# Interface mutations in a minibinder against UPF0179 protein DRN89_00065

The target is the archaeal UPF0179 protein DRN89_00065.

Target sequence: MSEKKITTFVGEAQAIEGLTFVFVGKTTECDECKLKPVCIDNLEKGRVYRVVSVKDKVHSCPIHKDHVRLVEVEIAPIDVLIDPNLAYEGAIITFTPLLCHEERCKYYRYCHPPGLNPGEKCRIIKVKKKVQCPIDGVLMKATVIPQL

Starting minibinder: NREKILQEAKKLVDELTKKYDSISDIIYEIIQAARRARAAGMSIKDAVLFLTFAKEFLLDYIKEKFKGDKEEQMEQLNNARVRIDAEIVEVQNQ

Here is the predicted structure of the unmutated complex.
Amino acid sequence: MSEKKITTFVGEAQAIEGLTFVFVGKTTECDECKLKPVCIDNLEKGRVYRVVSVKDKVHSCPIHKDHVRLVEVEIAPIDVLIDPNLAYEGAIITFTPLLCHEERCKYYRYCHPPGLNPGEKCRIIKVKKKVQCPIDGVLMKATVIPQL
Amino acid sequence: NREKILQEAKKLVDELTKKYDSISDIIYEIIQAARRARAAGMSIKDAVLFLTFAKEFLLDYIKEKFKGDKEEQMEQLNNARVRIDAEIVEVQNQ
Repeated sequence: MSEKKITTFVGEAQAIEGLTFVFVGKTTECDECKLKPVCIDNLEKGRVYRVVSVKDKVHSCPIHKDHVRLVEVEIAPIDVLIDPNLAYEGAIITFTPLLCHEERCKYYRYCHPPGLNPGEKCRIIKVKKKVQCPIDGVLMKATVIPQL
Repeated sequence: NREKILQEAKKLVDELTKKYDSISDIIYEIIQAARRARAAGMSIKDAVLFLTFAKEFLLDYIKEKFKGDKEEQMEQLNNARVRIDAEIVEVQNQ
């Protein structure tokens, strides 16, 4: 499958090759903005993207602390923590909620990944390493792609 | 109103980066500050703006703090961006 690169604007602080983000959608200021087709209308709220290139073009924007900068993004795979017994590359699994909800944990974004709801199917594309959780026990760090 | 929220976000991030060494603790405290402000009557629009500014100040801090360690820098940038973006979406759904 060819990668679909999408051109958009992001805040200057966020214009970093490799940075992943959740597209948060528009504010009311975006409704009259000339850049809306490029900034807003080309992305899906709640989906995870990754910056793949940073361009020179900038534009002012009142909702960011600095200007916005033109970038290319792609839909990003999602990093998760899963049951090691399910962690086989190529496998299709159902994403299951974990017990721990400690929001101060450095792994919180892997245990409660935005862009992937409990009960959704996903394909494991990479298995990384085991992580110890005091609540959920031994977990496996993996990269997944949501399946339809 | 934008400038006031910008300065409040900058002040909070400056305070938190002095108090906490852990990026995860700073992220948690930013999120809690926005939740407390919402409970105290801050509008959804202003809370989203506050979180956006605080996120962007924190990203600038992370870039400098970890400039000598690209792998850790990227991990913490992703941590801050993903966690605070998810809270922005949550606030928008209120």

All structures and outcomes described here are computed predictions, not measurements, and real binding may differ.

## The flanking charges and the surface around target Q14

Introduce R35K+L59I+N79Q into the binder and the result is a decline in predicted binding. R35, on binder helix 2, forms a salt bridge with target E103, which the shorter lysine hardly reaches. The binder's I59 and Q79 keep their predecessors' partners, making the lost bridge the likeliest cause. The starting design remains the parent sequence, which is replaced only when a mutant improves on it.

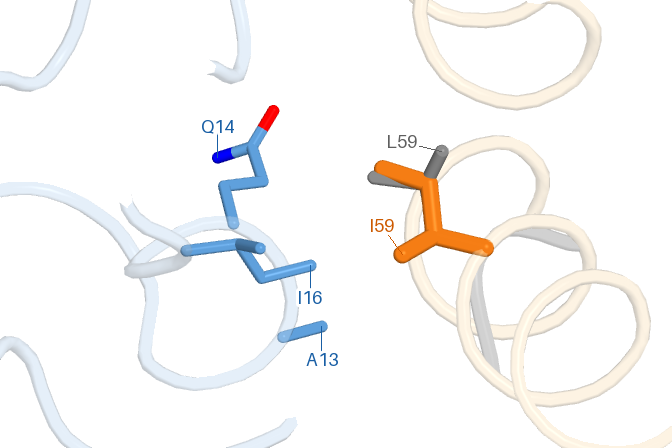
L59I beside target A13, Q14 and I16, with the old side chain gray, the new one orange and target residues blue. In every panel, a dashed line is a polar contact in that particular model; the discussion ignores those that don't recur across predictions.

Against the target, the Y28L+E56M+K63L mutant is predicted to perform far worse than the parent sequence. On binder helix 3, E56 hydrogen-bonds to target Q14, H64 and the K65 backbone, while binder K63 bonds to the backbone of target A13. Neither hydrophobic replacement holds a stable contact, which suggests that this surface needs polar partners.

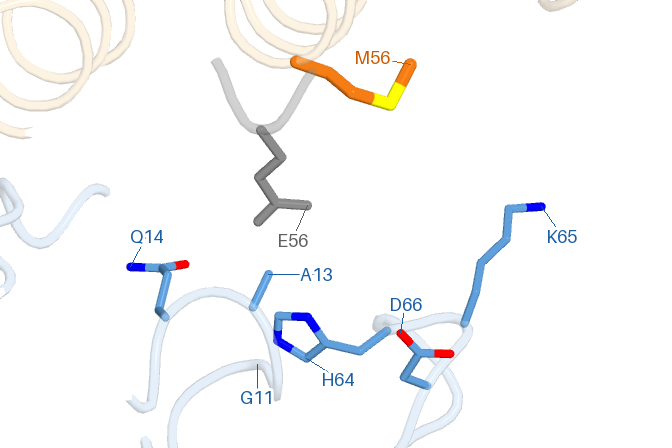
E56M with target A13, Q14, H64 and K65.

The Y28H+N78Y+N93W change seems to hurt modelled binding badly. On binder helix 4, tyrosine trades the hydrogen bonds of N78 to target T20 for packing, and binder E56 and R81 both lose hydrogen bonds to target Q14. The bulky ring may disturb the fit, although it is not tested alone. Binder H28 gains a bond to target E103, and binder W93 finds no lasting partner.

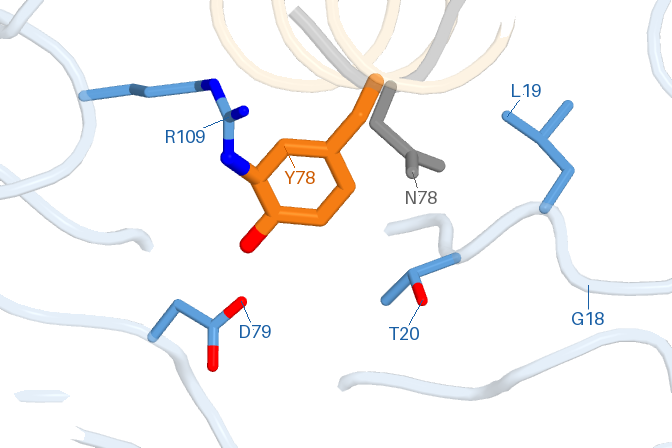
N78Y near target L19, T20 and R109.

Introducing F53N+K63Y+A86M brings no real shift in expected binding. Binder N53 adds hydrogen bonds to the backbone of target I63 and K65, while binder Y63 gives up the bond to target A13. Methionine rests on target P114 as alanine does. Gains and losses may cancel, and none of these mutations is kept.

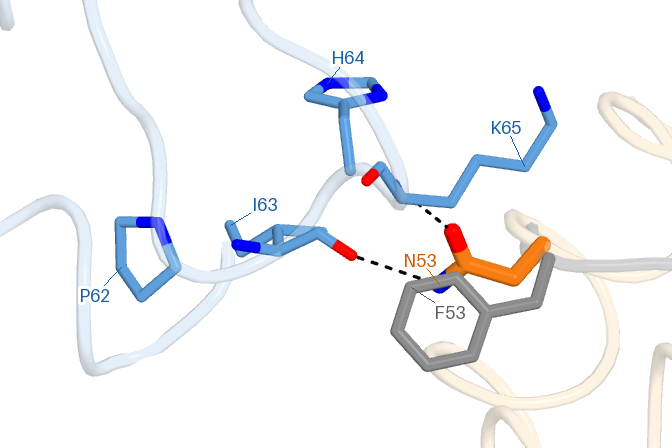
F53N alongside target P62, I63, H64 and K65.

The Y28W+R35K+K63L mutant performs worse than the parent sequence in the prediction. Tryptophan preserves the packing on target E103 and R104, but binder K35 again forfeits the salt bridge to target E103, and leucine cannot donate a side-chain hydrogen bond to target A13. These polar losses plausibly explain the decline.

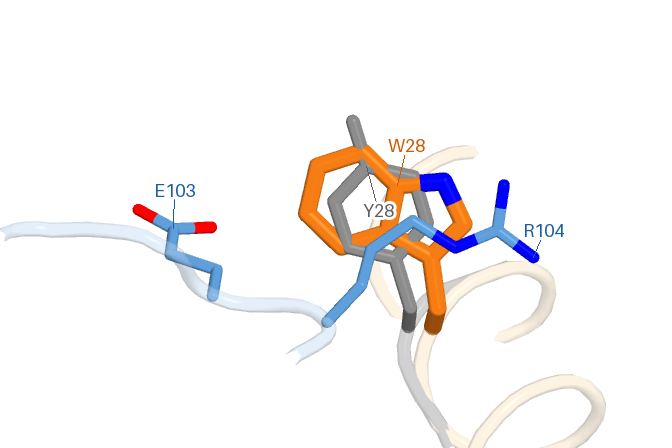
Y28W beside target E103 and R104.

## Binder helix 4 along the target strand and R109

The F57D+R83K change appears to be very damaging to predicted binding. Binder R83 hydrogen-bonds to the backbone of target E103 and lies against target Y108 and R109. Lysine keeps the charge but none of these contacts, hinting that the flat guanidinium group matters. A new salt bridge from binder D57 to target K65 does not rescue the mutant.

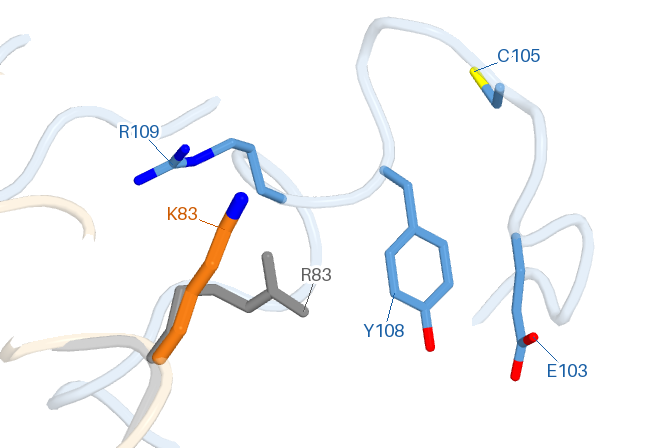
R83K with target E103, Y108 and R109.

Introduce K45R+N78I and predicted binding improves. Binder R45 retains the salt bridge to target E29. Binder I78 replaces the hydrogen bonds to target T20 with packing on target L19, T20 and R109, and binder V82 now also meets target T20. A compact hydrophobic side chain probably suits this strand, though the arginine may contribute. Both mutations enter the parent sequence.

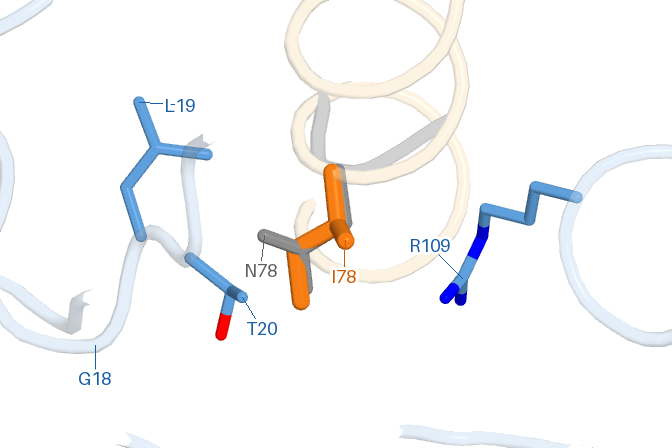
N78I near target G18, L19, T20 and R109.

Against the target, K63W+I78W+R83H is expected to fare far worse than the new parent sequence. Binder W78 only grazes target T20 and Y110, losing the packing made by isoleucine. Binder H83 and W63 lose the backbone hydrogen bonds to target E103 and A13, respectively. With three sites disrupted together, their shares cannot be separated.

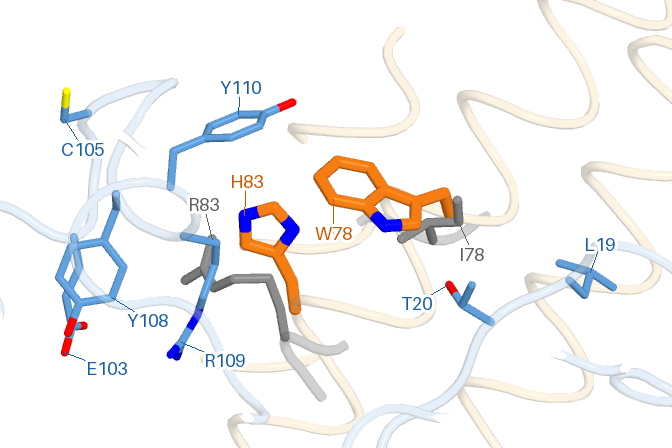
I78W+R83H among target L19, T20, E103, R109 and Y110.

The N79W+D85A change seems to hurt severely in the model. Alanine removes the hydrogen bond from binder D85 to the backbone of target V22, along with packing on target V24, while tryptophan extends to target P114. The whole binder shifts, and its R2 releases target P62 and H64. Either the lost anchor or the added bulk could drive this movement.

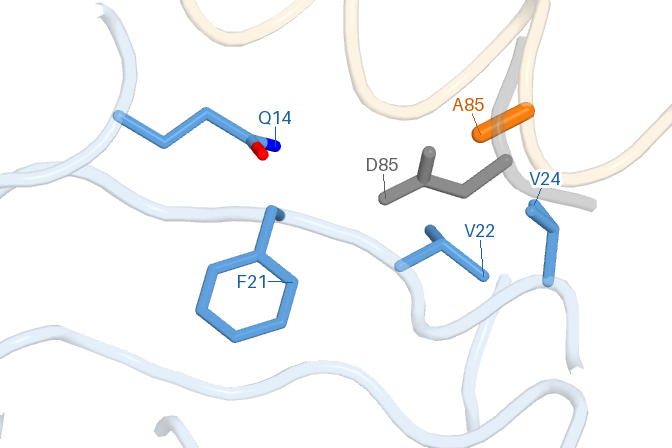
D85A with target Q14, F21, V22 and V24.

## The edges of the site and the target H64 loop

With Y28F+K63R, computed binding stays about the same, and the parent sequence is retained. Phenylalanine covers target E103 and R104 as tyrosine does, so the hydroxyl appears dispensable. Arginine stays against target I16 without bonding to target A13, suggesting that this bond is not essential on its own.

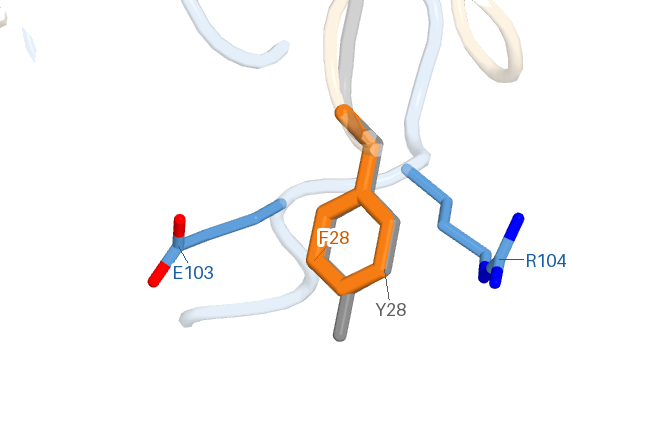
Y28F beside target E103 and R104.

The F53Y+E56L+I78A mutant is predicted to fall far below the parent sequence. Binder Y53 and L56 both disengage from the loop bearing target H64 and K65, and binder R2 and L6 lose contacts there too. Alanine no longer covers target L19 and T20. The decline probably reflects weakening at both patches.

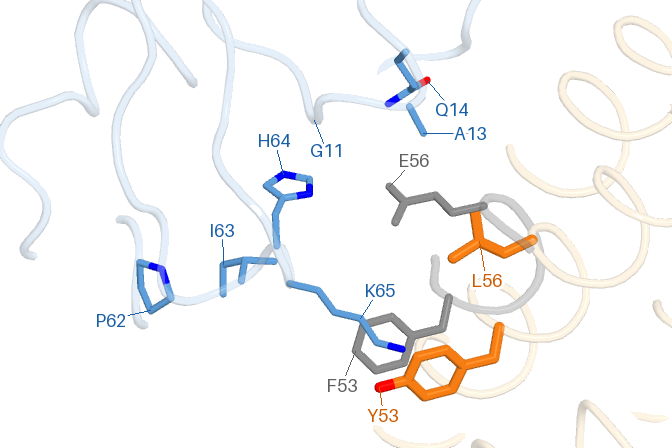
E56L+F53Y near target Q14, I63, H64 and K65.

The I78W+D85Y change seems to do great harm to modelled binding. Both rings find target surface, but binder Y85 lacks the hydrogen bond to target V22, and binder W78 leaves target L19. Farther away, binder E29 loses its salt bridge to target R104, as though the added bulk alters how the helices sit.

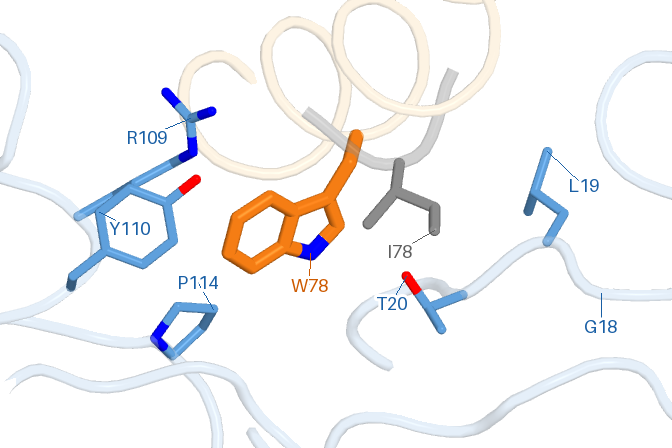
I78W among target L19, T20, R109 and P114.

Introduce Y28F+E75K+L77S and predicted binding drops steeply. Binder E75 pairs with target R109 and hydrogen-bonds to target Y110. Lysine does neither and may repel the arginine, from which binder I78 and N79 also separate. Serine gives up packing on target I16. Binder F28 loses its contacts too, but its earlier tolerance points toward the other two mutations.

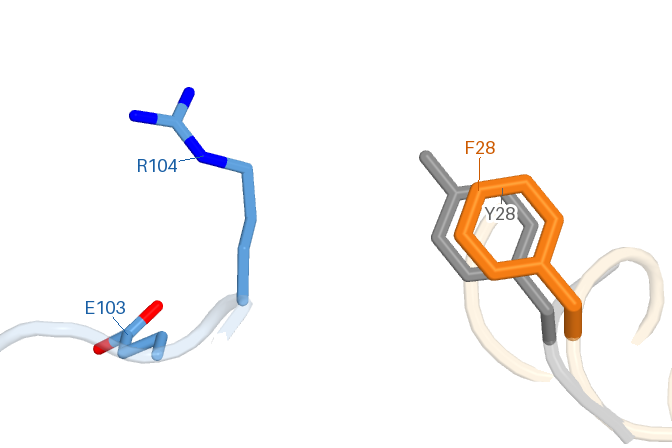
Y28F with target E103 and R104.

Against the target, K55I+L59Q+E75Q is expected to perform on par with the parent sequence, and it is not adopted. Binder I55 loses target Q14, and binder Q75 loses target R109 and Y110, while binder Q59 gains a possibly compensating hydrogen bond to the backbone of target A13. The salt bridge at binder position 75 can therefore be spared, at least in this combination.

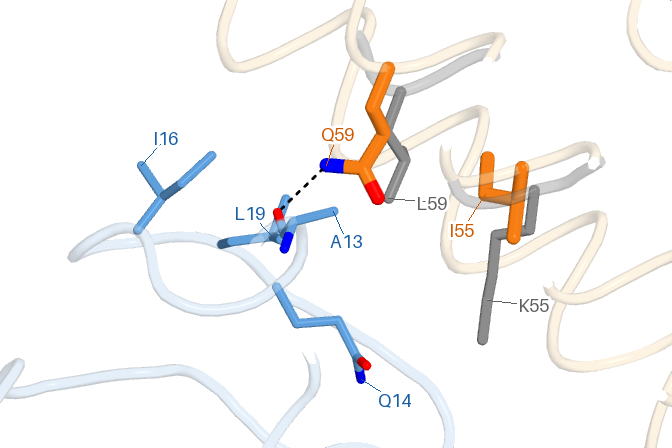
L59Q+K55I near target A13, Q14, I16 and L19.

## The approaches to target Q14 and V22

The E56A+L77V change appears to weaken predicted binding greatly. Of the extensive network around binder E56, alanine keeps only packing on target K65, while valine contacts target L19 in place of I16. Every mutant replacing this glutamate fares much worse, which implicates it strongly even though it is never changed alone.

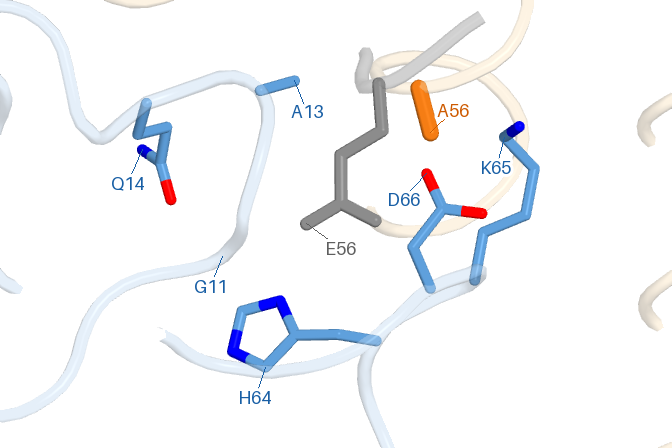
E56A with target A13, Q14, H64 and K65.

Introducing L49I+F57W+D85V produces a large decline in computed binding. Valine touches target V24 but cannot reproduce the side-chain hydrogen bond to target V22. Binder I49 loses target I63 and binder E56 loses target Q14, although tryptophan stays on target K65. The result is consistent with a need for a carboxylate at binder position 85.

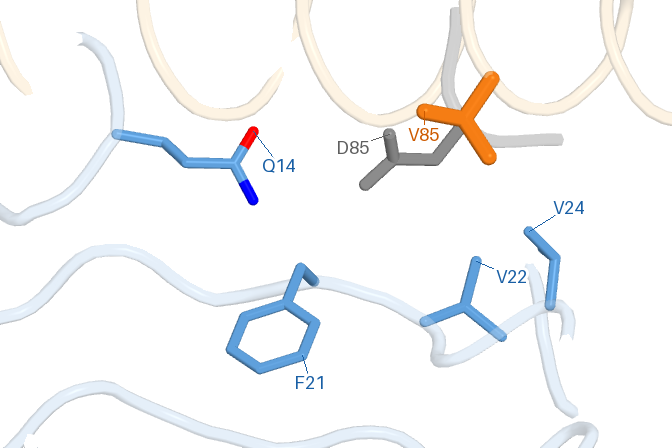
D85V beside target Q14, F21, V22 and V24.

The Y20F+R81S+D85E mutant is predicted to outperform the parent sequence. The longer binder E85 keeps the backbone bond to target V22 and adds a hydrogen bond to target Q14, perhaps using space vacated by the arginine. Binder S81 also bonds to target Q14, although binder E56 lets go of it. Binder F20 lies in a loop without stable target contact, so contacts cannot reveal its role. All three mutations are carried forward.

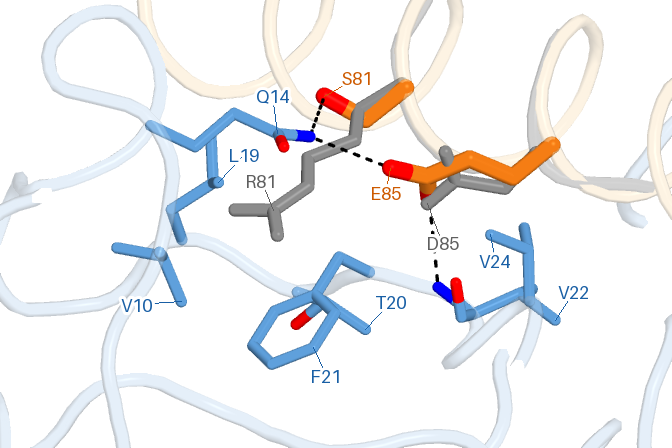
D85E+R81S among target Q14, L19, F21, V22 and V24.

The D25E+E85K change seems to hurt predicted binding and is discarded. Binder E25 maintains the salt bridge to target R104, though binder E29 loses its own. Binder K85 still bonds to target Q14 but no longer to the backbone of target V22, plausibly because lysine cannot accept a hydrogen bond as a carboxylate does.

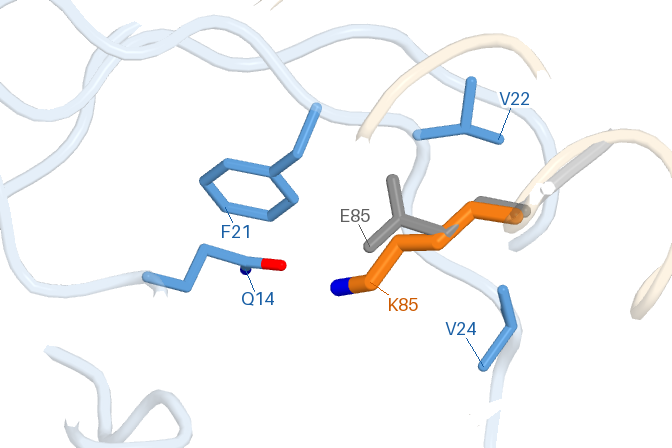
E85K with target Q14, F21, V22 and V24.

## The interface as a whole

The best design carries Y20F+K45R+N78I+R81S+D85E. It is predicted to bind far better than the starting design, and its interface is modelled with confidence.

Final minibinder: NREKILQEAKKLVDELTKKFDSISDIIYEIIQAARRARAAGMSIRDAVLFLTFAKEFLLDYIKEKFKGDKEEQMEQLINASVRIEAEIVEVQNQ

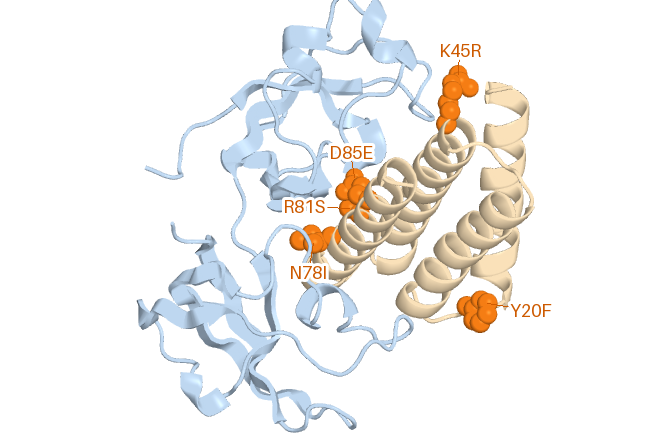
The final complex, with the target pale blue, the binder pale orange and side chains that differ from the start as orange spheres.

Because mutations always come in groups, preferences at single positions remain inferences. The predictions favor three polar anchors on the binder: glutamate at 56 for target H64 and K65, arginine at 83 for target E103, Y108 and R109, and a carboxylate at 85 for the backbone of target V22. The last does best as glutamate alongside a small serine at binder position 81, where both reach target Q14. Binder position 78 favors a medium-sized hydrophobe such as isoleucine against target L19 and T20, and position 35 favors arginine over lysine opposite target E103.

There appears to be more freedom at binder positions 28, 55, 59 and 63. The predictions argue against nonpolar residues at binder position 56, lysine or histidine at 83, loss of the acid at 85, aromatic rings or alanine at 78, and probably a positive charge at 75 facing target R109.